# A nanobody against ribosomal-protein-alanine N-acetyltransferase

One tyrosine, set in a helix of the target, meets all three binding loops of the starting nanobody. The target is ribosomal-protein-alanine N-acetyltransferase from Bacillales. What should a binder place around that ring, and along the strand beside it? Everything said here about binding, structures and outcomes alike, is computed rather than measured.

Target sequence: MRTTDLDRIQEIERASFTVPWSRNAFYGELADNHFARYIVAQRGDLVVGYAGMWLILDEAHITNIAVHPEARRQHVGETLLRYAMAYARSQGAMRMTLEVRVSNAPAQHLYRKLGFTAKGVRRGYYTDNHEDAIIMWAELGQFDGRIDPDEEAGAAAQGDAVPGAGGEKSAEDRRGGRRPGDAGEV

Starting nanobody: EVQLVESGGGLVQPGGSLRLSCAASGRAYSIFDMAWYRQAPGKGRELVAGINLLGDTLYADSVKGRFTISRDNAKNTLYLQMNSLRPEDTAVYYCAATTTANIDFSRLSFRDFDYWGQGTLVTVSS

Here is the predicted structure of the unmutated complex.
């Protein structure tokens, strides 16, 4: 993710989340967080999605994932998550974790298809409606990265709030109150 | 910055084989898509083969069945196995890389690549 992408990223952010990040918040993440990795997905010259993670020891923690509404239902979210998993594995991560709303059955289905399993619940995690988050983990050592023909559209692409960006509490935890290895994360 | 260094070029007879390598260094941990391009004397640069982090590949029609692209994602090293070489394969071969994921990988264009090696010469002559 480059600073020249930020206008488009903000467009996607505003279309995807009830509490979108500012340009300065993205710039601060790129400049100041040495654990942060951001992936930009393009179709031609057009950015159509992004994912962020923190690489901590042998773990990758998804912080956000979003797809522009005009690019949804085209497997962009699934492809983007597969890229994120392959990238994390290439960097030495052995497992990946994310949070998902208990109400977001399509995203949960996609994550289970990619090898994530539920390992816990964070109560009241999403500050907009106090919804619980399901904590899911995937092992990256067996991830092959291949996409089967006729895979369903990526449920994560439907604009659900991603961890760390989807609520005031999550945004504050990622930016100000939490660091890699915080005991409250998993 | 990403730096790309090709190796493995040389002189080979028609029907012979070569294996090209491209070592990535610097900020190579941010590489997603990689490709081999070639440029024959007096011609433009053309795609030979591409590969992404997921292992998806694509090939120019002129090399399908003869060339195999592969990569080691942990080492950020790209390979091209070239078999059944022909005089028309004579060119400078370039390694290319980008730090963005291309969702439409089948539509890969040379304009998608931000980083280029200096090239390695392959000469196929009897």
């Amino acid at each position: 993710m480059r600073t020249t992408d930020l206008d488009r990223i903000q467009e996607i952010e505003r279309a995807s989340f009830t509490v979108p990040w500012s340009r300065n918040a993205f710039y601060g993440e790129l400049a100041d967080n040495h654990f942060a990795r951001y992936i930009v997905a393009q179709r031609g010259d057009l950015v159509v999605g992004y994912a962020g993670m923190w690489l901590i020891l042998d773990e990758a923690h998804i912080t956000n994932i979003a797809v522009h509404p005009e690019a949804r239902r085209q497997h962009v979210g699934e492809t983007l998550l597969r890229y994120a998993m392959a990238y994390a594995r290439s960097q030495g991560a052995m497992r990946m974790t994310l949070e998902v709303r208990v109400s977001n059955a399509p995203a949960q289905h996609l994550y289970r298809k990619l090898g994530f399993t539920a390992k816990g619940v964070r109560r009241g995690y999403y500050t907009d409606n106090h919804e619980d988050a399901i904590i899911m983990w995937a092992e990256l050592g067996q991830f092959d990265g291949r996409i089967d023909p006729d895979e369903e559209a990526g449920a994560a692409a439907q604009g659900d709030a991603v961890p760390g960006a989807g609520g005031e509490k999550s945004a504050e935890d990622r930016r100000g109150g939490r660091r890699p290895g915080d005991a409250g994360e998993v | 910055e990403v730096q790309l260094v090709e190796s493995g070029g040389g002189l080979v007879q028609p029907g012979g084989s070569l294996r090209l390598s491209c070592a990535a260094s610097g900020r190579a941990y941010s590489i997603f898509d990689m490709a081999w391009y070639r440029q024959a004397p007096g011609k433009g640069r053309e795609l030979v083969a591409g590969i992404n982090l997921l292992g998806d590949t694509l090939y120019a029609d002129s090399v399908k069945g003869r060339f195999t692209i592969s990569r080691d994602n942990a080492k950020n090293t790209l390979y091209l196995q070239m078999n059944s070489l022909r005089p028309e394969d004579t060119a400078v071969y370039y390694c290319a890389a980008t730090t963005t994921a291309n969702i439409d990988f089948s539509r890969l264009s040379f304009r998608d690549f931000d980083y280029w090696g200096q090239g390695t010469l392959v000469t196929v002559s009897s």

Numbering runs sequentially along each chain and follows no antibody scheme. Each round makes one edit to the nanobody and compares the variant with the reference, the best design so far.

## CDR1 and CDR2 at the tyrosine helix

Round 1. What does N to M at position 52, in CDR2, do to binding?

Prediction: binding is weaker, and the starting design remains the reference. Binder N52 rests against the central tyrosine, target Y83, and forms a hydrogen bond with it. Methionine is longer and has no amide, but the variant cannot be placed reliably on the target, so the cause is uncertain.

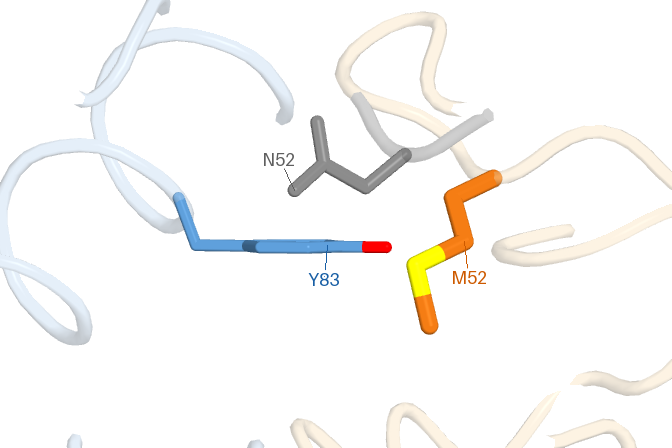
N to M at position 52 beside target Y83, with the old side chain gray, the new one orange and the target blue. Only one of the repeated predictions is pictured each time, with dashes for its possible hydrogen bonds; the discussion ignores those that don't recur across predictions.

Round 2. How about F to G at position 32, in CDR1?

Prediction: affinity is far lower, and the edit is dropped. Binder F32 lies against a hydrophobic patch made of target I39, Y83 and Y87. The glycine variant has no dependable pose, though removing the side chain presumably leaves that patch uncovered.

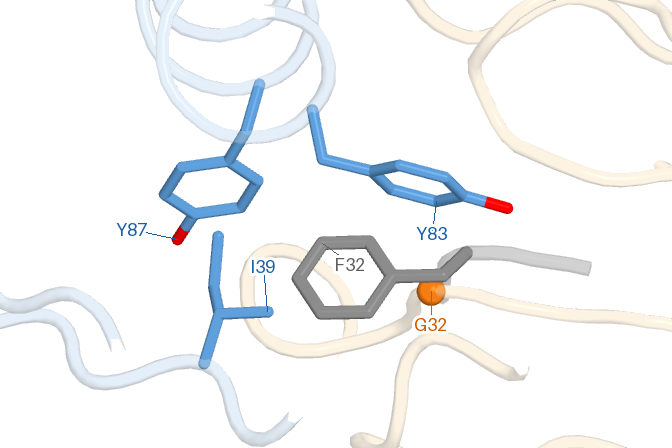
F to G at position 32, with target I39, Y83 and Y87.

Round 3. What follows from reversing a charge in CDR1, with D to R at position 33?

Prediction: binding is much weaker, so aspartate stays. Binder D33 only grazes target Y83, and the arginine variant yields no trustworthy complex. So light a contact does not explain the loss, but the position may need a short, acidic side chain.

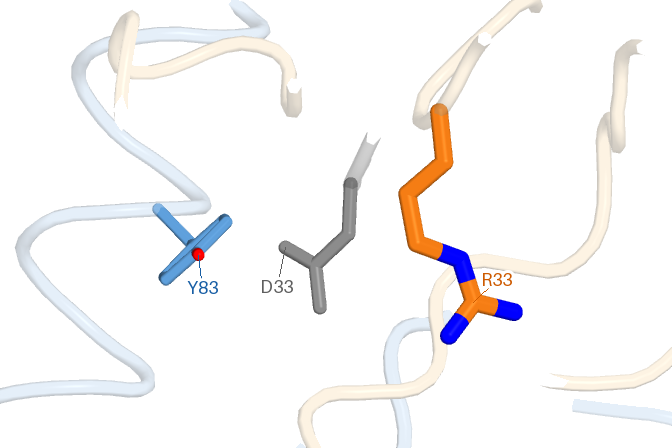
D to R at position 33, next to target Y83.

Round 4. Where does F to I at position 32 rank?

Prediction: affinity is far higher, and this variant becomes the reference. Binder I32 touches the same target residues as the phenylalanine, I39, Y83 and Y87, while binder T100 gains a contact with target V40. With the partners unchanged, shape is the likely difference: a compact, branched hydrophobe may cover the patch and let neighboring loops settle better.

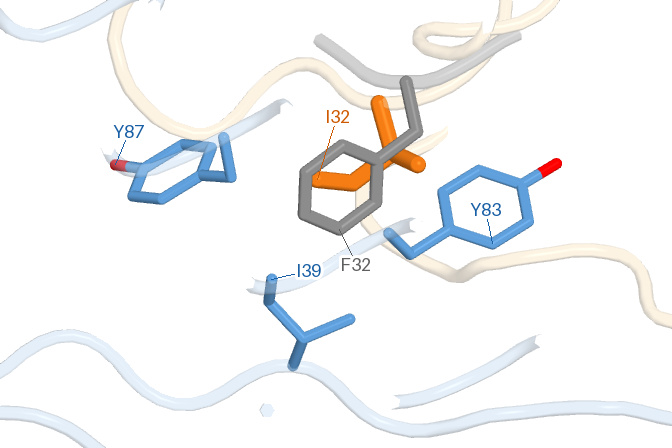
F to I at position 32, among target I39, Y83 and Y87.

## CDR3 along the target strand

Round 5. What is the effect of one methyl group, removed by T to S at position 100 in CDR3?

Prediction: binding is stronger, and S100 joins I32 in the reference. Serine keeps threonine's hydrogen bond and packing with target Q42 but gives up target V40. The pose shifts, bringing binder I51 against target I147 and binder T57 against target P149, with a new backbone hydrogen bond between binder R71 and target I147. The smaller side chain may offer its hydroxyl with less crowding.

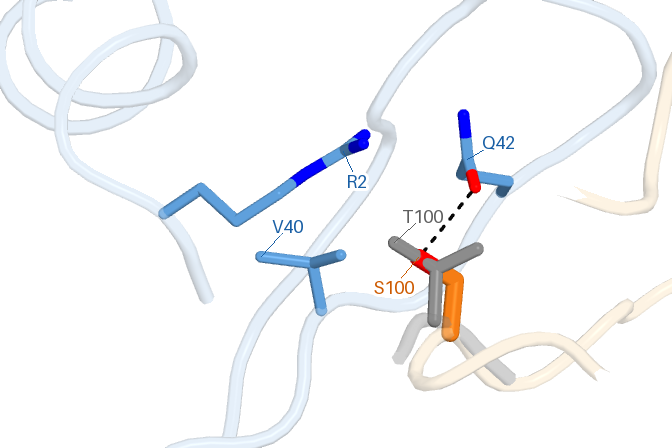
T to S at position 100, with target R2, V40 and Q42.

Round 6. Further along CDR3, how does I to D at position 103 fare?

Prediction: affinity is much lower, and isoleucine is retained. Binder I103 spans target A41 and Q42 on the strand and V76 and T79 on the helix. Aspartate keeps the backbone hydrogen bond to target Q42 but lies against target V48 and R43 instead, forming a salt bridge with the arginine. Binder D104 loses its own packing and salt bridge there, and binder I51 leaves target I147. The edit seems to give up a hydrophobic anchor merely to exchange one ion pair for another.

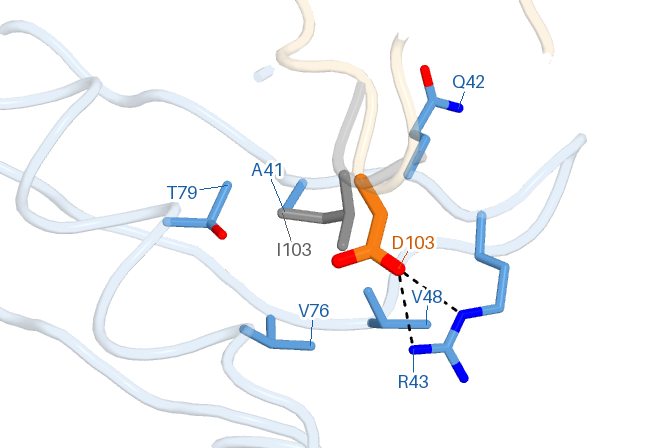
I to D at position 103, with target A41, Q42, R43, V48, V76 and T79.

## Around target Y83 and I147

Round 7. What happens in CDR1 with I to W at position 32?

Prediction: binding is far weaker, so the reference keeps I32. Tryptophan still reaches target I39, Y83 and Y87, but the nanobody shifts. Binder Y29 picks up packing with target Y87 and binder I103 with target R43, while the links to target I147 and P149 from round 5 disappear. Taken together, glycine, phenylalanine, isoleucine and tryptophan suggest a patch best filled by a medium-sized hydrophobe.

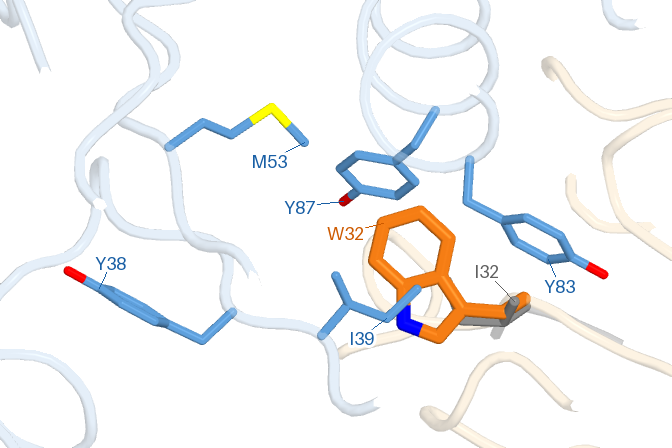
I to W at position 32, with target Y38, I39, M53, Y83 and Y87.

Round 8. And N to V at position 52, in CDR2?

Prediction: affinity is far lower, and the edit is set aside. Asparagine's hydrogen bond and packing with target Y83 give way to a model too uncertain to read. Valine branches close to the backbone, which might disturb the loop, but there are no reliable contacts to confirm that.

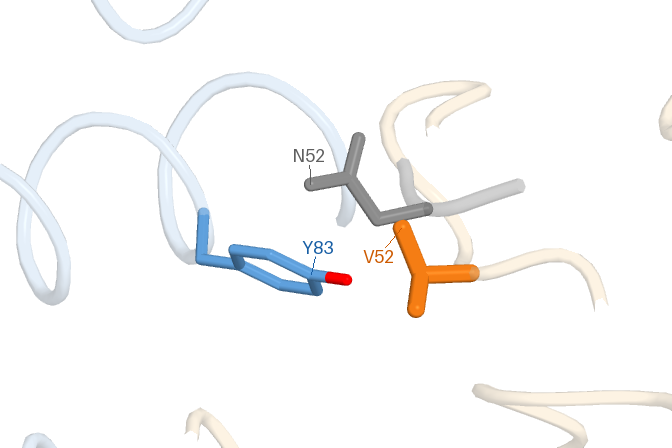
N to V at position 52, beside target Y83.

Round 9. How does CDR1 respond to D to G at position 33?

Prediction: much weaker binding leaves the reference as it is. In this reference, binder D33 makes a hydrogen bond to target Y83. Glycine has no side chain to supply that bond, and the variant's placement is unreliable. Since arginine also ranks far lower, the carboxylate itself probably matters, whether to the tyrosine or to the shape of the loop.

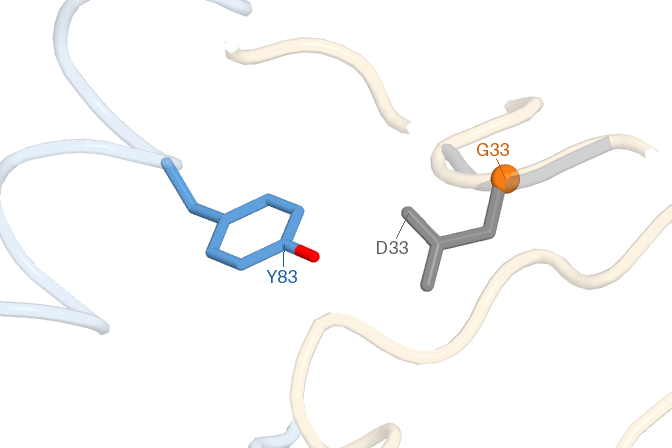
D to G at position 33 near target Y83, with the variant laid onto the earlier design's pose.

Round 10. What comes of I to T at position 51, in CDR2?

Prediction: affinity is about the same, and I51 stays. The isoleucine leans on target I147, whereas threonine has no lasting target contact. The pose moves, and binder T57 and R71 also release target P149 and I147. Because all this costs so little, that stretch of the target appears to contribute little, and it is a doubtful explanation for the gain in round 5.

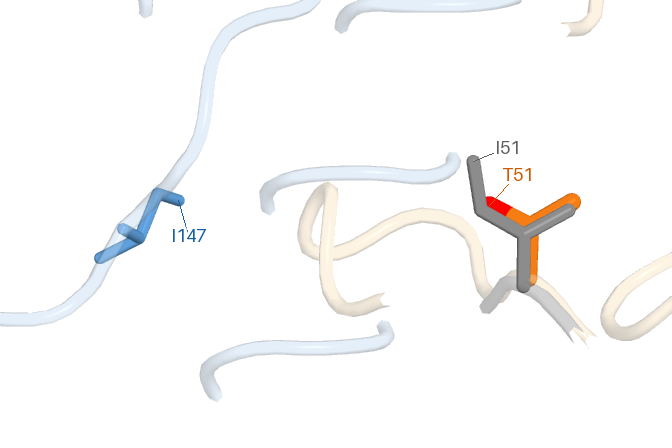
I to T at position 51, with target I147.

## CDR3 near target Q42 and R2

Round 11. What does N to L at position 102 bring to CDR3?

Prediction: binding is stronger, and L102 is carried forward with I32 and S100. Both side chains only brush target Q42 and Y83, so their direct contacts do not explain the gain. The nanobody repositions, adding contact between binder L53 and target A86 and shedding the links to target I147 and P149. Better seating on the helix is one possible reason.

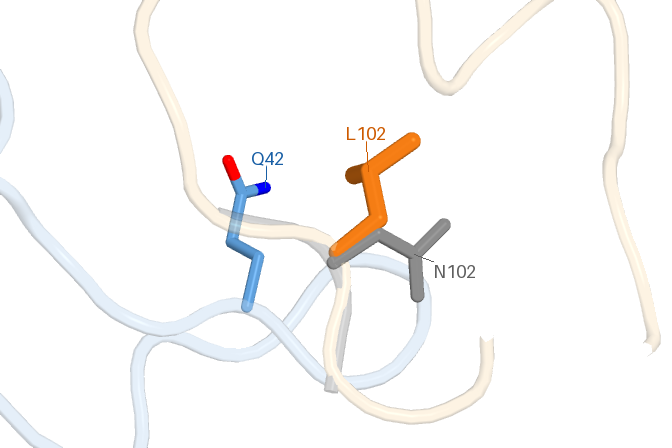
N to L at position 102, near target Q42.

Round 12. In this new setting, how does S to T at position 100 compare?

Prediction: affinity is lower, so serine remains. Threonine touches target V40 but loses serine's hydrogen bond and packing with target Q42. Serine now outranks threonine in two backgrounds, which suggests that the extra methyl group fits awkwardly against the strand.

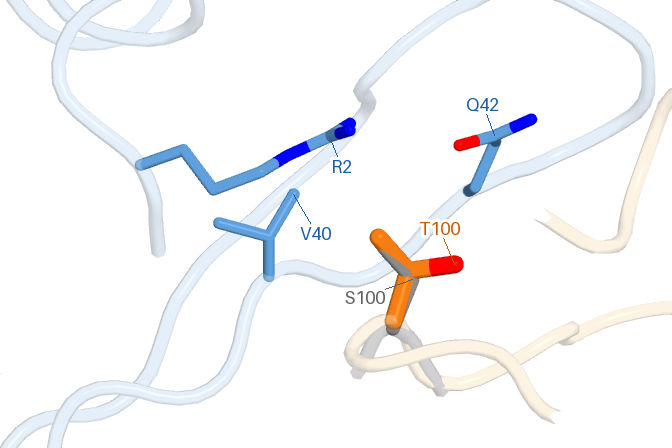
S to T at position 100, with target R2, V40 and Q42.

Round 13. What about Y to W at position 115, at the end of CDR3?

Prediction: binding is essentially unchanged, and the reference keeps tyrosine. Binder Y115 forms a hydrogen bond with target R2, while tryptophan, which lacks the hydroxyl, finds no consistent partner. A bond to the target's terminal loop may be worth little because water can readily replace it.

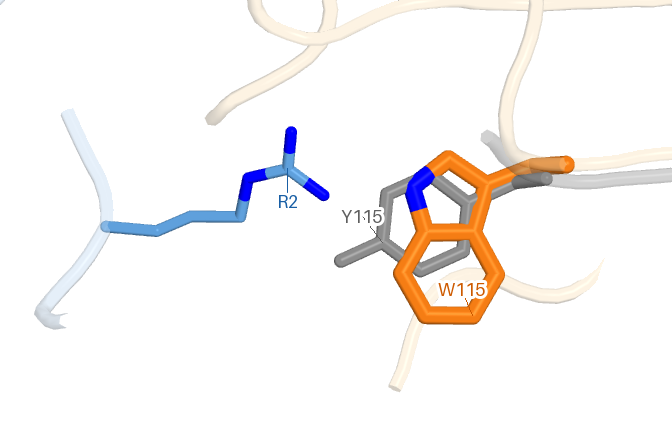
Y to W at position 115, with target R2.

## The two tyrosines and the neighboring strand

Round 14. Back in CDR2, what does N to W at position 52 do?

Prediction: affinity stays roughly level, and N52 is kept. In this reference the asparagine touches target Y83 without the earlier hydrogen bond, and tryptophan only skims that ring. Binder L54 gains contact with target G145 and binder F105 with target T79. Binder I103 trades packing with target Q42 for R43, and binder D104 loses its contact and salt bridge with that arginine.

These changes may offset one another. Neither bulk nor loss of the amide can alone explain methionine, valine and tryptophan together, and each is tested against a different reference.

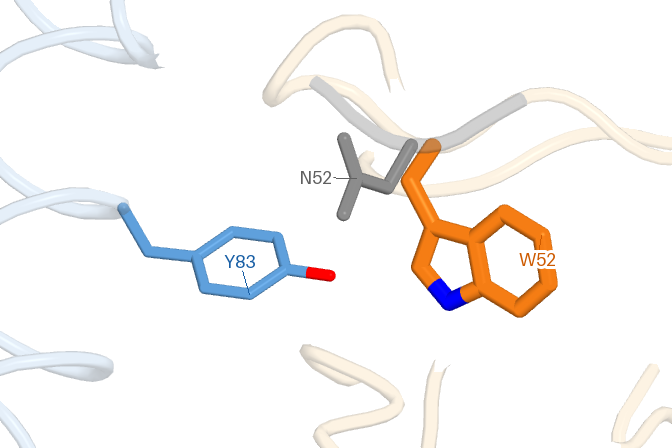
N to W at position 52, beside target Y83.

Round 15. How does S to W at position 30, in CDR1, turn out?

Prediction: there is no clear change in binding, and the edit is not adopted. Binder S30 has only a glancing contact with target Y87. Tryptophan extends to target A36 and Y38 as well, but just as lightly, so it probably buries little extra surface.

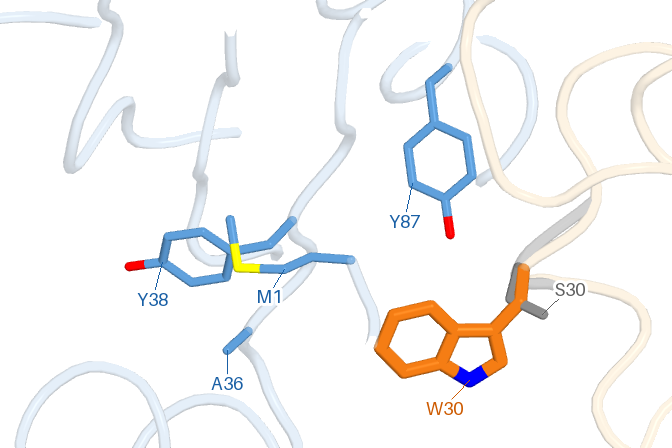
S to W at position 30, with target M1, A36, Y38 and Y87.

Round 16. And an aliphatic side chain there, S to L at position 30?

Prediction: affinity is much the same, and serine stays. Leucine, like serine, scarcely reaches target Y87. With three such different side chains ranking alike, this position seems to lie at the rim of the interface.

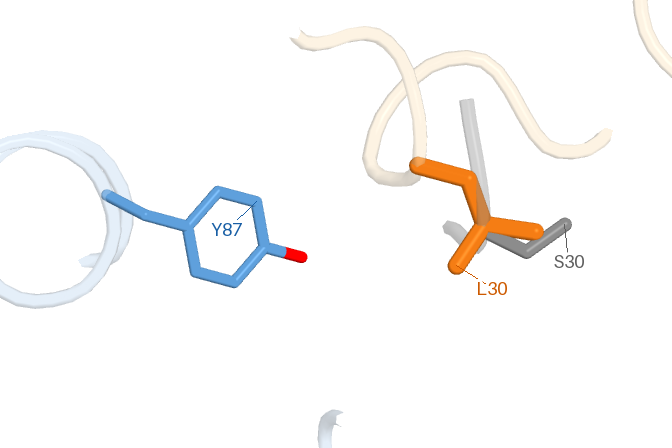
S to L at position 30, near target Y87.

Round 17. What does a negative charge do in CDR3, with S to D at position 100?

Prediction: binding is weaker, and the reference stands. Aspartate forms a salt bridge with target R2 and lies against target V40 and Q42, but serine's hydrogen bond to Q42 is gone. The ion pair apparently does not repay that loss and the cost of stripping water from a carboxylate. As with threonine, reaching target V40 brings no net advantage over serine.

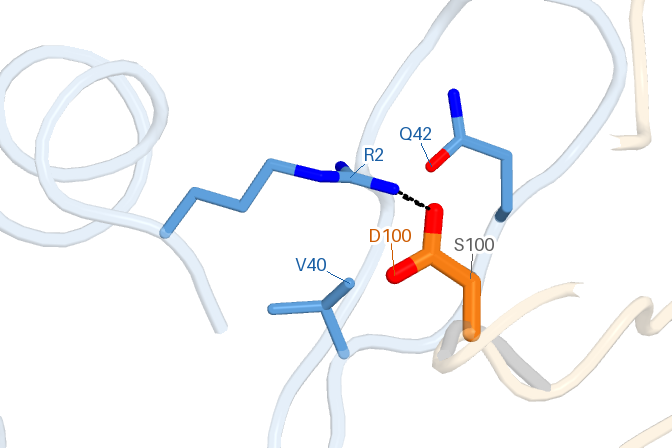
S to D at position 100, with target R2, V40 and Q42.

## The whole interface

The best design in the series is the reference from round 11. It carries F to I at position 32, T to S at position 100 and N to L at position 102. Its predicted affinity is far higher than the starting design's, and its interface is modelled with confidence.

Final nanobody: EVQLVESGGGLVQPGGSLRLSCAASGRAYSIIDMAWYRQAPGKGRELVAGINLLGDTLYADSVKGRFTISRDNAKNTLYLQMNSLRPEDTAVYYCAATTSALIDFSRLSFRDFDYWGQGTLVTVSS

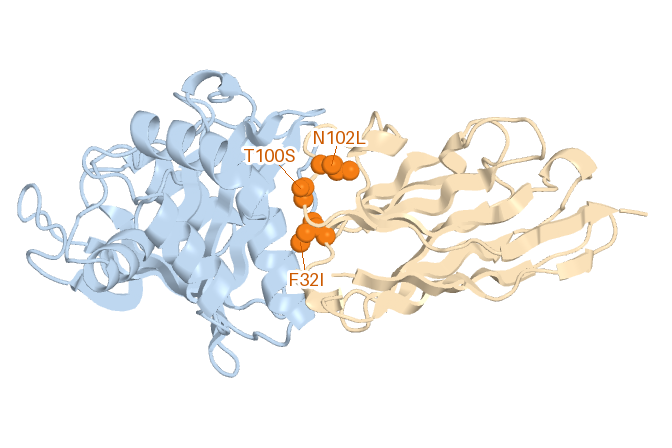
The final complex, with the target pale blue, the binder pale orange and the side chains that differ from the start as orange spheres.

So what does this target want? Against target I39, Y83 and Y87, the predictions favor a medium-sized hydrophobe at binder position 32, with isoleucine well ahead of glycine and the aromatics tried. They favor aspartate at position 33, hydrogen bonded to target Y83, over arginine or glycine. Binder L53 and L54 also cover the helix and binder Y29 rests on target R37, though none of these is varied. Position 52 suits asparagine and tolerates tryptophan, while methionine and valine are disfavored where tested.

Along the strand, binder A101 and I103 pair their backbones with target V40 and Q42. Here the predictions favor serine's small hydroxyl at position 100, leucine over asparagine at 102, and a hydrophobic isoleucine at 103 bridging strand and helix. They argue against aspartate at 100 or 103, even though each makes a salt bridge. The edits at binder positions 30, 51 and 115 leave predicted binding about the same, so fit around the target's tyrosines and strand appears to matter more than contacts at the edges.